A largely helical protein surface that mixes nonpolar side chains with amides and charges poses a double problem: a binder must cover the greasy patches while giving partners to the polar groups it shields from water. Here the surface belonged to an IMS import disulfide relay-system CHCH-CHCH-like Cx9C domain-containing protein from Tremellomycetes, and the binder was a nanobody.

Target sequence: MDLSYNVVAANCATQMAKYQECVLKNQAGDWNQICRPEGRALAACADAAVPHLAELKASCAEQIATYRQCLEKHSSQPDEVISKNCGGLMKTLWECTEKTVADIEKREAGEKKLI

Starting nanobody: EVQLVESGGGLVQPGGSLRLSCAASGFTYGNSTSGWFRQAPGQEREFVAAINLVLGTTDYSDSAEGRFTISRDNAKNTVYLQMNSLKPEDTGVYFCARMFLKLDGSPRAVWGQGTQVTVSS

Structure prediction before any mutation:
């Protein structure tokens, strides 16, 4: 579950950003209806994210294990305590997944070196 | 839990400049978008600018575009609003906000308490 969220967040950053901005701008209104196109675009991107999952698990295995271990250590504690103690590790995992997705995108785009 | 503290407001003459800061404490899950909103007396809160903290992409209201610049410093977990060429119409309380998705995918906004900006001769 947590890795799936991070995979979507890293792989679908543009769609998440557009959805977040739409909801933020429409907080006082019916954002669920107003932002439905943005939500659908995010869901479509999330559904397509599976092809990257194996590489992300391999590239970020250490960060995944460390975060999971922290969650297990604090599993009986309130959400605030878990967030305080494990939040830095979640940020580290996010950074790894973001970098890995960026590297995959460069490789798949077929960028050529000028030299 | 995420908390936001605005600073940098004050009194300035028309044509002047101010830089607002929004410092965040706590942790957010994954990608988030930060924004600035303002509210003049007797009016509804209105959008000024937004920035995605991962991508760095920005958006501005018509009234802000060309005069205001939103930026970020991720190392300090801080978002800025540089306001130039200020007009009396820019007077109001400026709020920062951060929007993120919770682990279940639902959106959540966190708001600061606001900082006063007054543009008057």
């Amino acid at each position: 579950m947590d890795l799936s969220y991070n995979v979507v967040a890293a792989n679908c950053a543009t769609q998440m950003a557009k959805y977040q901005e739409c909801v933020l701008k429409n907080q006082a209104g019916d954002w669920n209806q107003i932002c439905r196109p943005e939500g659908r675009a995010l869901a479509a991107c999330a559904d397509a994210a599976v092809p990257h999952l194996a590489e992300l698990k391999a590239s970020c295995a250490e960060q995944i294990a460390t975060y999971r271990q922290c969650l297990e250590k604090h599993s009986s504690q309130p959400d605030e305590v878990i967030s305080k103690n494990c939040g830095g590790l979640m940020k580290t995992l996010w950074e790894c997944t973001e970098k890995t997705v960026a590297d995959i995108e460069k490789r798949e785009a077929g960028e050529k070196k000028l030299i | 839990e995420v908390q936001l503290v605005e600073s940098g407001g004050g009194l300035v003459q028309p044509g002047g400049s101010l830089r607002l800061s929004c410092a965040a404490s706590g942790f957010t899950y994954g990608n988030s978008t930060s924004g600035w909103f303002r509210q003049a007396p007797g009016q509804e809160r209105e959008f000024v600018a937004a920035i995605n903290l991962v991508l760095g992409t920005t958006d501005y209201s018509d009234s802000a575009e060309g005069r205001f610049t939103i930026s970020r410093d991720n190392a300090k977990n801080t978002v800025y609003l540089q306001m130039n060429s200020l007009k009396p119409e820019d007077t109001g309380v400026y709020f920062c906000a951060r929007m993120f998705l919770k682990l279940d995918g639902s959106p959540r906004a966190v708001w600061g308490q606001g900082t006063q900006v007054t543009v008057s001769s």

All structures and binding effects described here were computed, and none was measured in an experiment. Residues are numbered sequentially along each chain, without an antibody numbering scheme. Each round began from the parent sequence, the best design up to that point.

Carrying G35S in CDR1 and L103F in CDR3, the complex of round 1 was predicted to be far less stable than that of the parent sequence. Binder Gly35 had grazed target Leu24, and binder Leu103 had rested against target Tyr5. The variant could not be placed reliably on the target, so crowding by either larger side chain remained a conjecture.

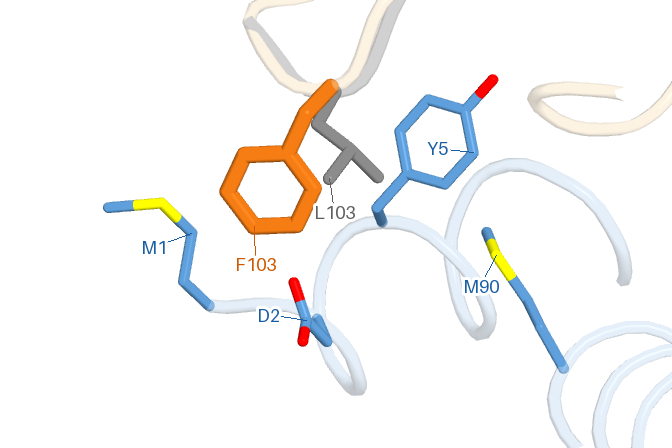
L103F is overlaid on the parent pose near target Asp2, Tyr5 and Met90, with the old side chain gray, the new one orange and target residues blue. Dashes in these pictures mark polar contacts in a single prediction; the text follows the consensus of the predictions, so the two can differ.

In round 2, predicted binding under the CDR1 substitutions N31I and T33Q was severely impaired. Binder Asn31 had hydrogen-bonded to the backbone of target Ala13, and binder Thr33 to target Gln20. Isoleucine has no polar side-chain group and glutamine reaches farther than threonine, so either might have disrupted this network, but no dependable pose emerged.

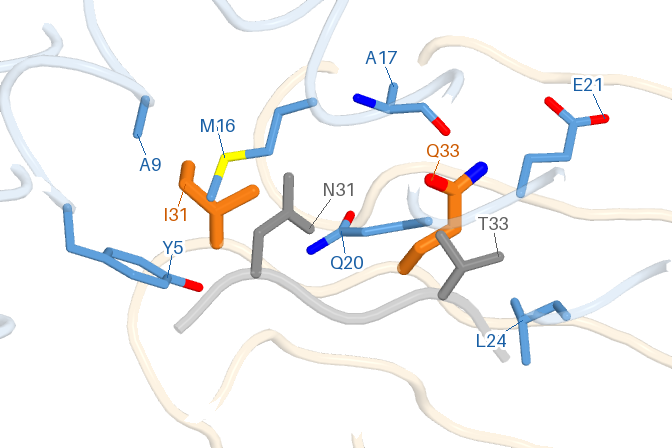
N31I and T33Q are shown with target Met16, Ala17, Gln20 and Glu21.

Following Y29D in round 3, the nanobody was expected to bind about as tightly as the parent sequence, which was retained. The CDR1 tyrosine had lain against target Tyr5 and Met90, whereas aspartate found no lasting partner. Binder Phe27 also lost Met90, but a new backbone hydrogen bond between binder Leu103 and target Asp2 may have compensated.

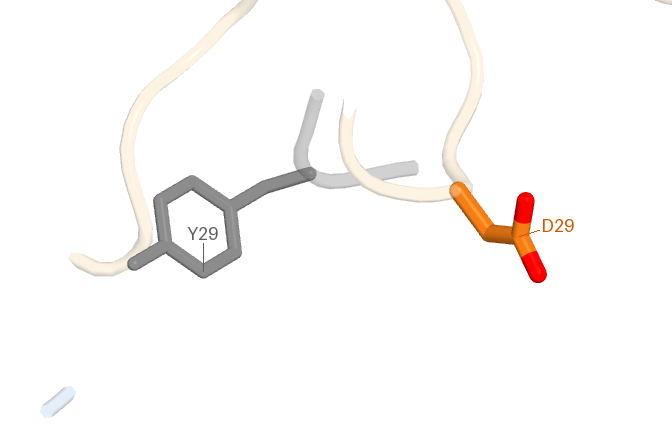
Y29D is shown with the parent overlaid on the new pose and no target residue close enough to draw.

With F27R in CDR1 and N52Y in CDR2, the modelled complex of round 4 appeared much less stable. Binder Phe27 had covered target Gly87 and Met90, and binder Asn52 had sat against target Ala17. A charge beside nonpolar surface or a ring in a tight space could have been responsible, but the variant's position was too uncertain to tell.

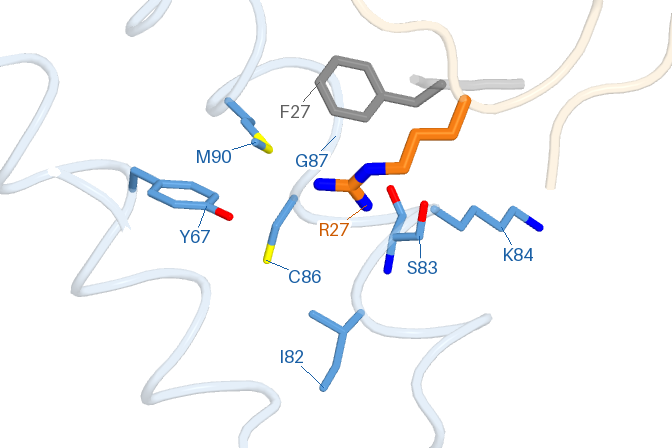
F27R is overlaid on the parent pose near target Ser83, Gly87 and Met90.

Binding under M99E and L103Y, the CDR3 substitutions of round 5, was computed to be greatly weakened. Binder Met99 had lain across target Gln20, Val23 and Leu24, and binder Leu103 against target Tyr5. Burying a carboxylate beside valine and leucine would probably be costly, although the tyrosine was not tested alone and no trustworthy pose was obtained.

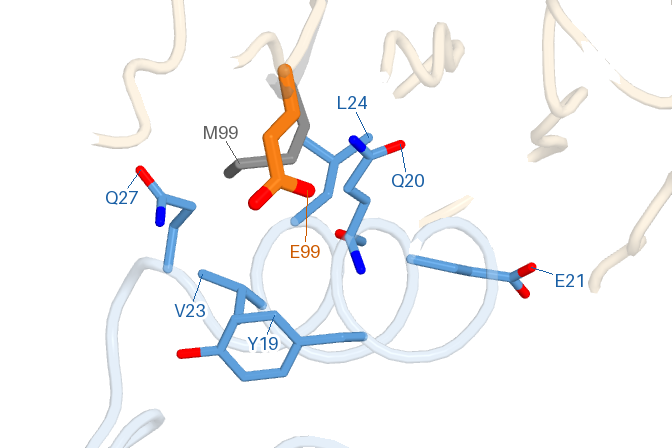
M99E is overlaid on the parent pose near target Gln20, Val23 and Leu24.

After F27L in round 6, predicted affinity was about the same, and the parent sequence stood. The smaller CDR1 side chain gave up the ring's contacts with target Gly87 and Met90, and binder Tyr29 lost Met90 too. This patch therefore seemed to contribute little.

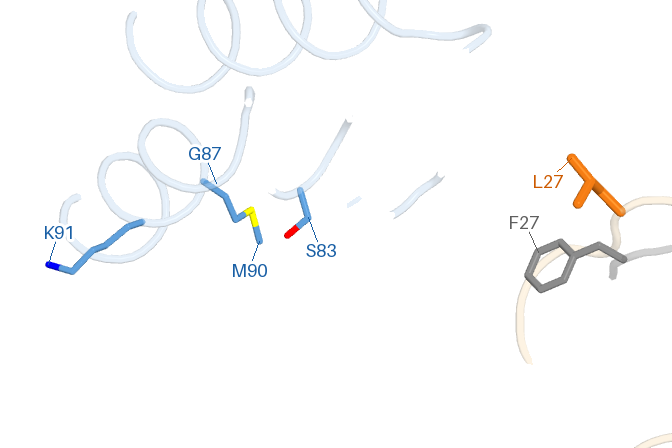
F27L is shown with target Ser83, Gly87, Met90 and Lys91.

Carrying M99V and L103R in CDR3, the complex of round 7 was predicted to be more stable, and this variant became the parent sequence. Binder Val99 met target Gln20, Val23 and Leu24 as methionine had, while Arg103 only brushed target Asp2, Tyr5 and Asn6, giving up leucine's closer fit to Tyr5. Elsewhere, binder Thr33, Pro107 and Trp111 gained packing against target Gln20, Tyr19 and Gln27, respectively, and binder Ala50 lost target Glu21. The compact valine may have let the surfaces settle together, and arginine may have suited the nearby aspartate, but their effects could not be separated.

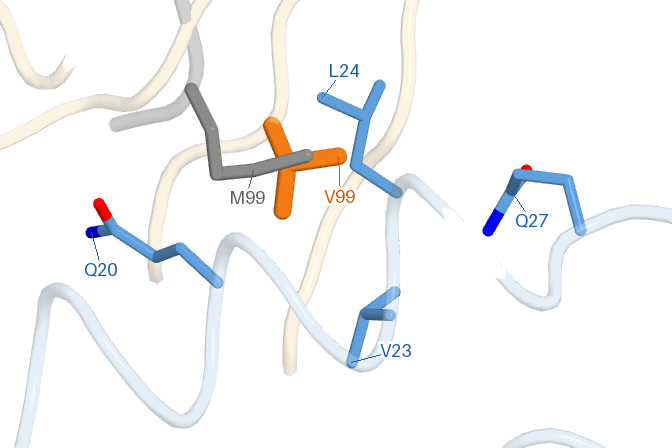
M99V is shown with target Gln20, Val23, Leu24 and Gln27.

In round 8, predicted binding under G105L was improved, and the substitution was carried forward. This CDR3 glycine had scarcely reached target Tyr19. Leucine nestled against target Tyr5, Val8 and Leu42, and binder Arg103 came to rest on target Asp2. The gain probably came from burying a hydrophobic patch that glycine, with no side chain, could not cover.

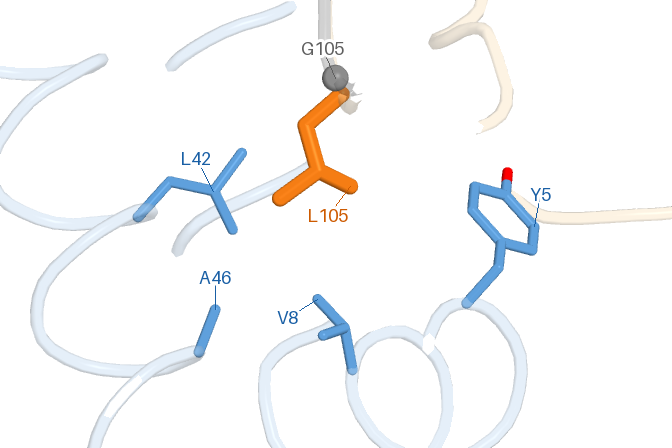
G105L is shown with target Tyr5, Val8, Leu42 and Ala46.

Following L53W in round 9, the nanobody was expected to bind about as tightly as the parent sequence. Neither leucine nor tryptophan at this CDR2 position engaged the target consistently, so the extra hydrophobic area apparently had nothing to cover. Leucine was kept.

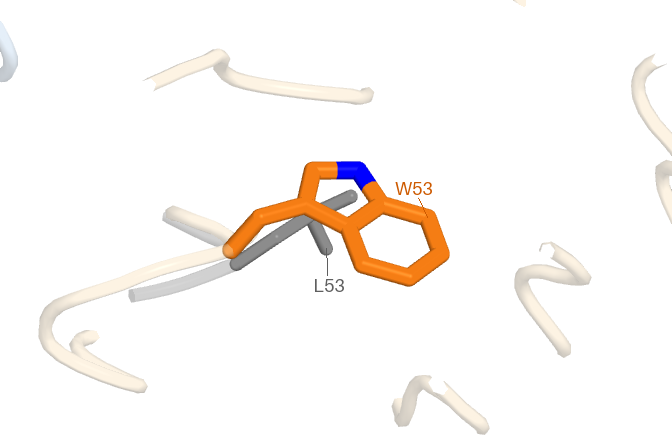
L53W is shown with no target residue close enough to draw.

With N31L and S32I in CDR1, the modelled complex of round 10 appeared far less stable. Binder Leu31 kept the contact with target Met16 and the backbone hydrogen bond to Gln20, and also reached target Ala9 and Ala13. Binder Ile32, like serine, only skimmed Gln20. Although binder Phe37 gained target Lys25, binder Asn52 lost both its packing against target Ala17 and its hydrogen bond to Gln20. Added nonpolar contact seemingly could not repay a disturbed polar network, whichever substitution caused it.

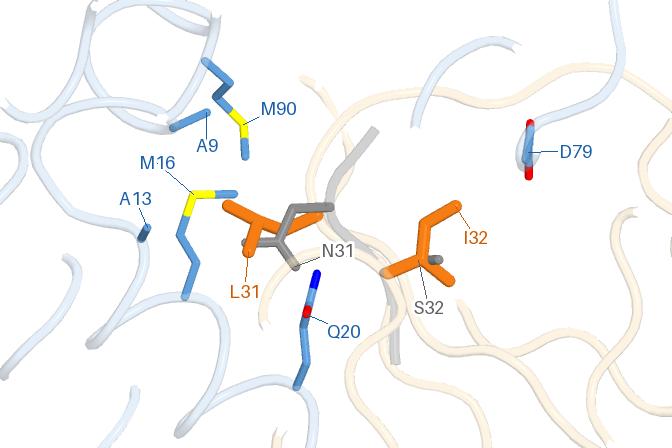
N31L and S32I are shown near target Ala9, Ala13, Met16 and Gln20, with the parent overlaid on the new pose.

Binding under S32D in CDR1 and V99L in CDR3 was predicted to be impaired in round 11. Binder residue 32 still lay at the fringe of target Gln20, and Leu99 met target Gln20, Val23 and Leu24 just as valine had. The contacts did not explain the loss, which could have reflected the new charge, the larger side chain or both.

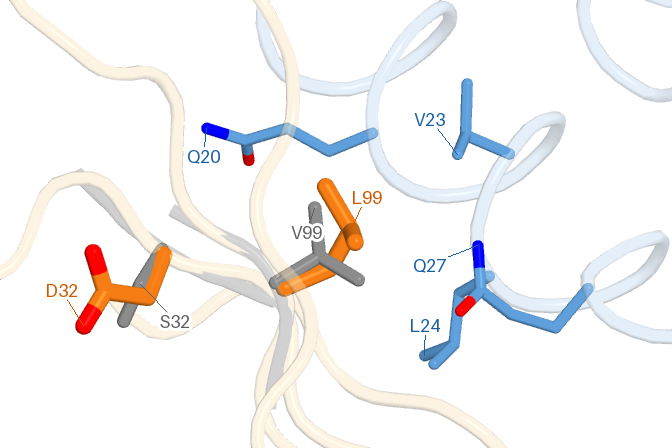
S32D and V99L are shown near target Gln20, Val23 and Leu24, with the parent overlaid on the new pose.

After G30I in round 12, computed affinity was essentially unchanged, and glycine was retained. Neither residue at this CDR1 position held a persistent contact, suggesting that a side chain added in place of glycine offers little unless it engages the target.

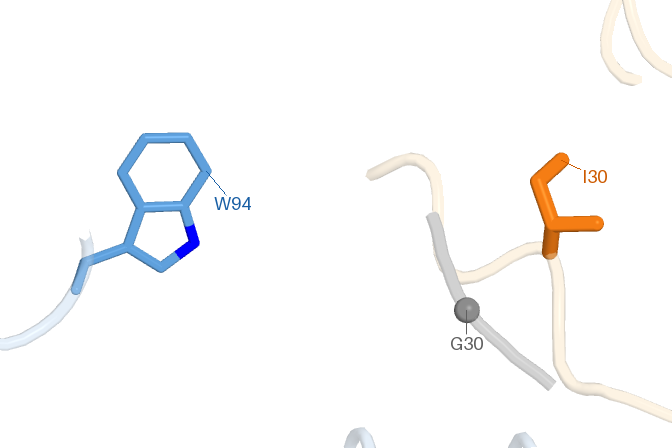
G30I is shown with target Trp94.

Carrying P107N, the complex of round 13 was predicted to be far less stable than that of the parent sequence. The CDR3 proline had fitted against target Tyr19, Val23 and Trp31. Asparagine kept Trp31 and hydrogen-bonded to Tyr19, but no longer packed against Tyr19 or Val23. Binder Arg103 also lost target Asp2, while binder Ala50 regained target Glu21. The hydrogen bond was apparently a poor exchange for a nonpolar ring that may also have stiffened the loop.

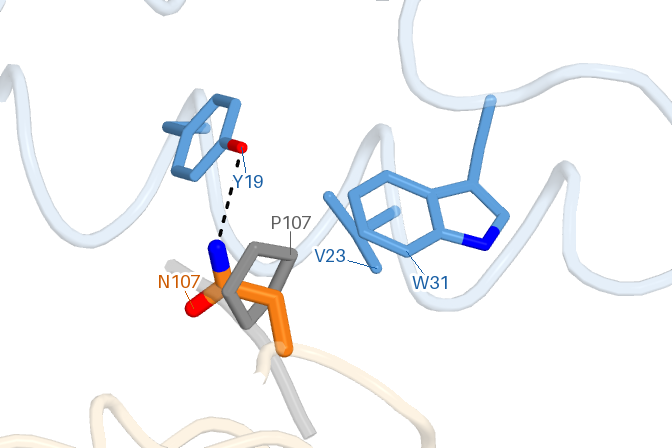
P107N is shown near target Tyr19, Val23 and Trp31, with the parent overlaid on the new pose.

In round 14, modelled binding under T33N was impaired. The CDR1 asparagine still lay against target Gln20 and Glu21, hydrogen-bonded to Gln20 and added a bond to the backbone of target Ala17. However, the bond from its own backbone to Gln20 disappeared, as did that from binder Asn52, and binder Asp59 no longer packed against Glu21. Threonine's shape probably suited the arrangement around Gln20 better.

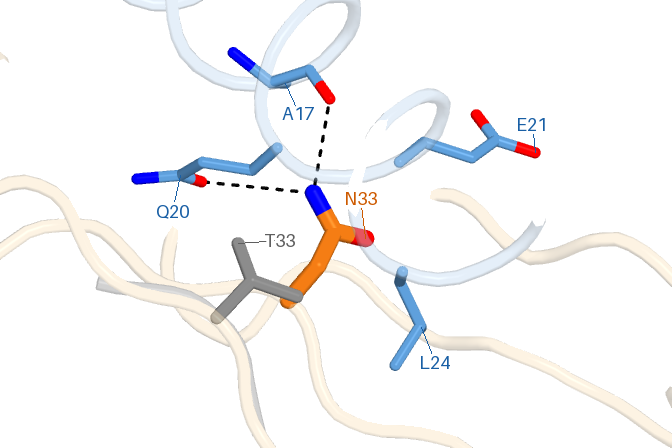
T33N is shown with target Ala17, Gln20, Glu21 and Leu24.

Following Y29F in round 15, the nanobody was expected to bind about as tightly as before, and tyrosine stayed. The CDR1 ring kept target Met90 and also touched target Trp94. Together with the earlier aspartate, this suggested that neither the hydroxyl nor the ring mattered much here.

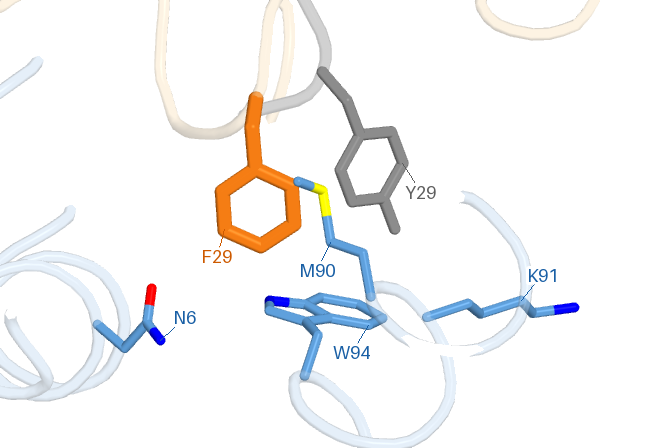
Y29F is shown with target Asn6, Met90, Lys91 and Trp94.

With L55I, the modelled complex of round 16 appeared about as stable as that of the parent sequence, which was kept. The contact made by this CDR2 residue shifted from target Ala13 to Ala17, plausibly an even trade between small nonpolar surfaces.

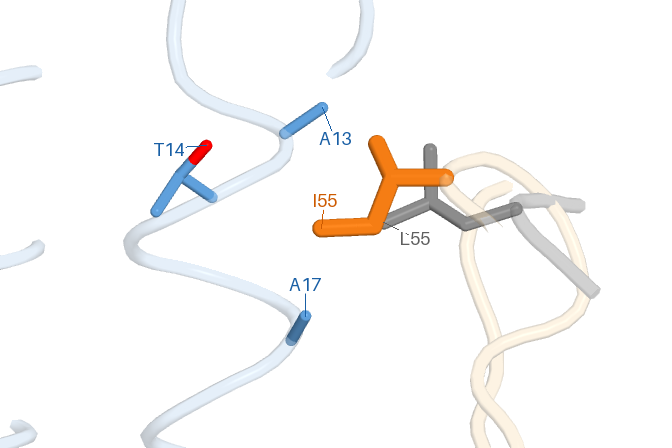
L55I is shown with target Ala13, Thr14 and Ala17.

Predicted binding under K102G was preserved in round 17, and the substitution was not adopted. Lysine and glycine at this CDR3 position both made only glancing contact with target Tyr5. Binder Arg103 lost its packing against target Asp2 at no evident cost, implying that this contact was minor.

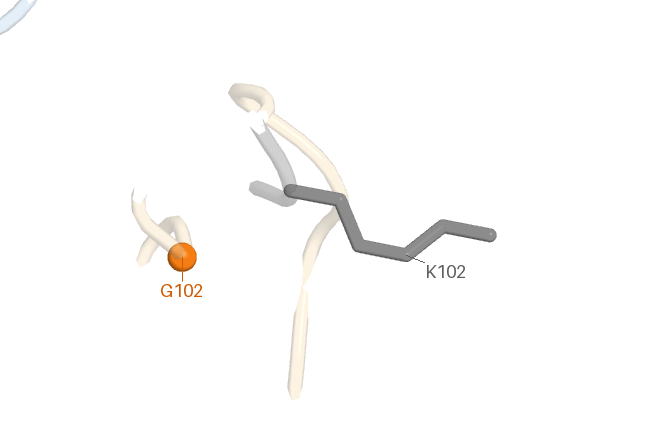
K102G is shown with no target residue close enough to draw.

The best design overall was that of round 8, which carried M99V, L103R and G105L. It was predicted to bind far better than the starting nanobody, and its interface was modelled with moderate confidence.

Final nanobody: EVQLVESGGGLVQPGGSLRLSCAASGFTYGNSTSGWFRQAPGQEREFVAAINLVLGTTDYSDSAEGRFTISRDNAKNTVYLQMNSLKPEDTGVYFCARVFLKRDLSPRAVWGQGTQVTVSS

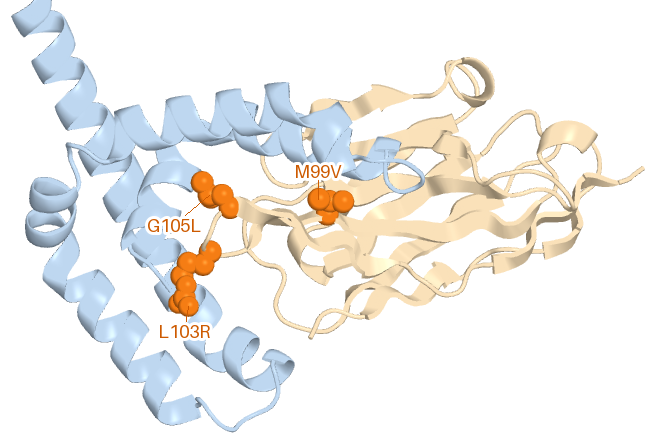
The whole final complex is shown with the target pale blue, the binder pale orange and the side chains from M99V, L103R and G105L as orange spheres.

The predictions favored a binder that combined nonpolar packing in CDR3 with precise hydrogen bonding around target Gln20. In CDR3, this meant leucine at 105 against target Tyr5, Val8 and Leu42, and proline at 107 against target Tyr19, Val23 and Trp31. Compact Val99 and charged Arg103 were favored as a pair, while Leu101 lay against target Met16, Tyr19 and Gln20 but was never varied. Around Gln20, the small polar binder residues Asn31, Thr33 and Asn52 were preferred, although only Thr33 was tested alone. Binder positions 27, 29, 30, 53, 55 and 102 accepted the single substitutions tried without benefit. The predictions argued against replacing Pro107, against disturbing the Gln20 network even for extra contact and, less certainly, against an acidic or bulkier side chain in place of Val99.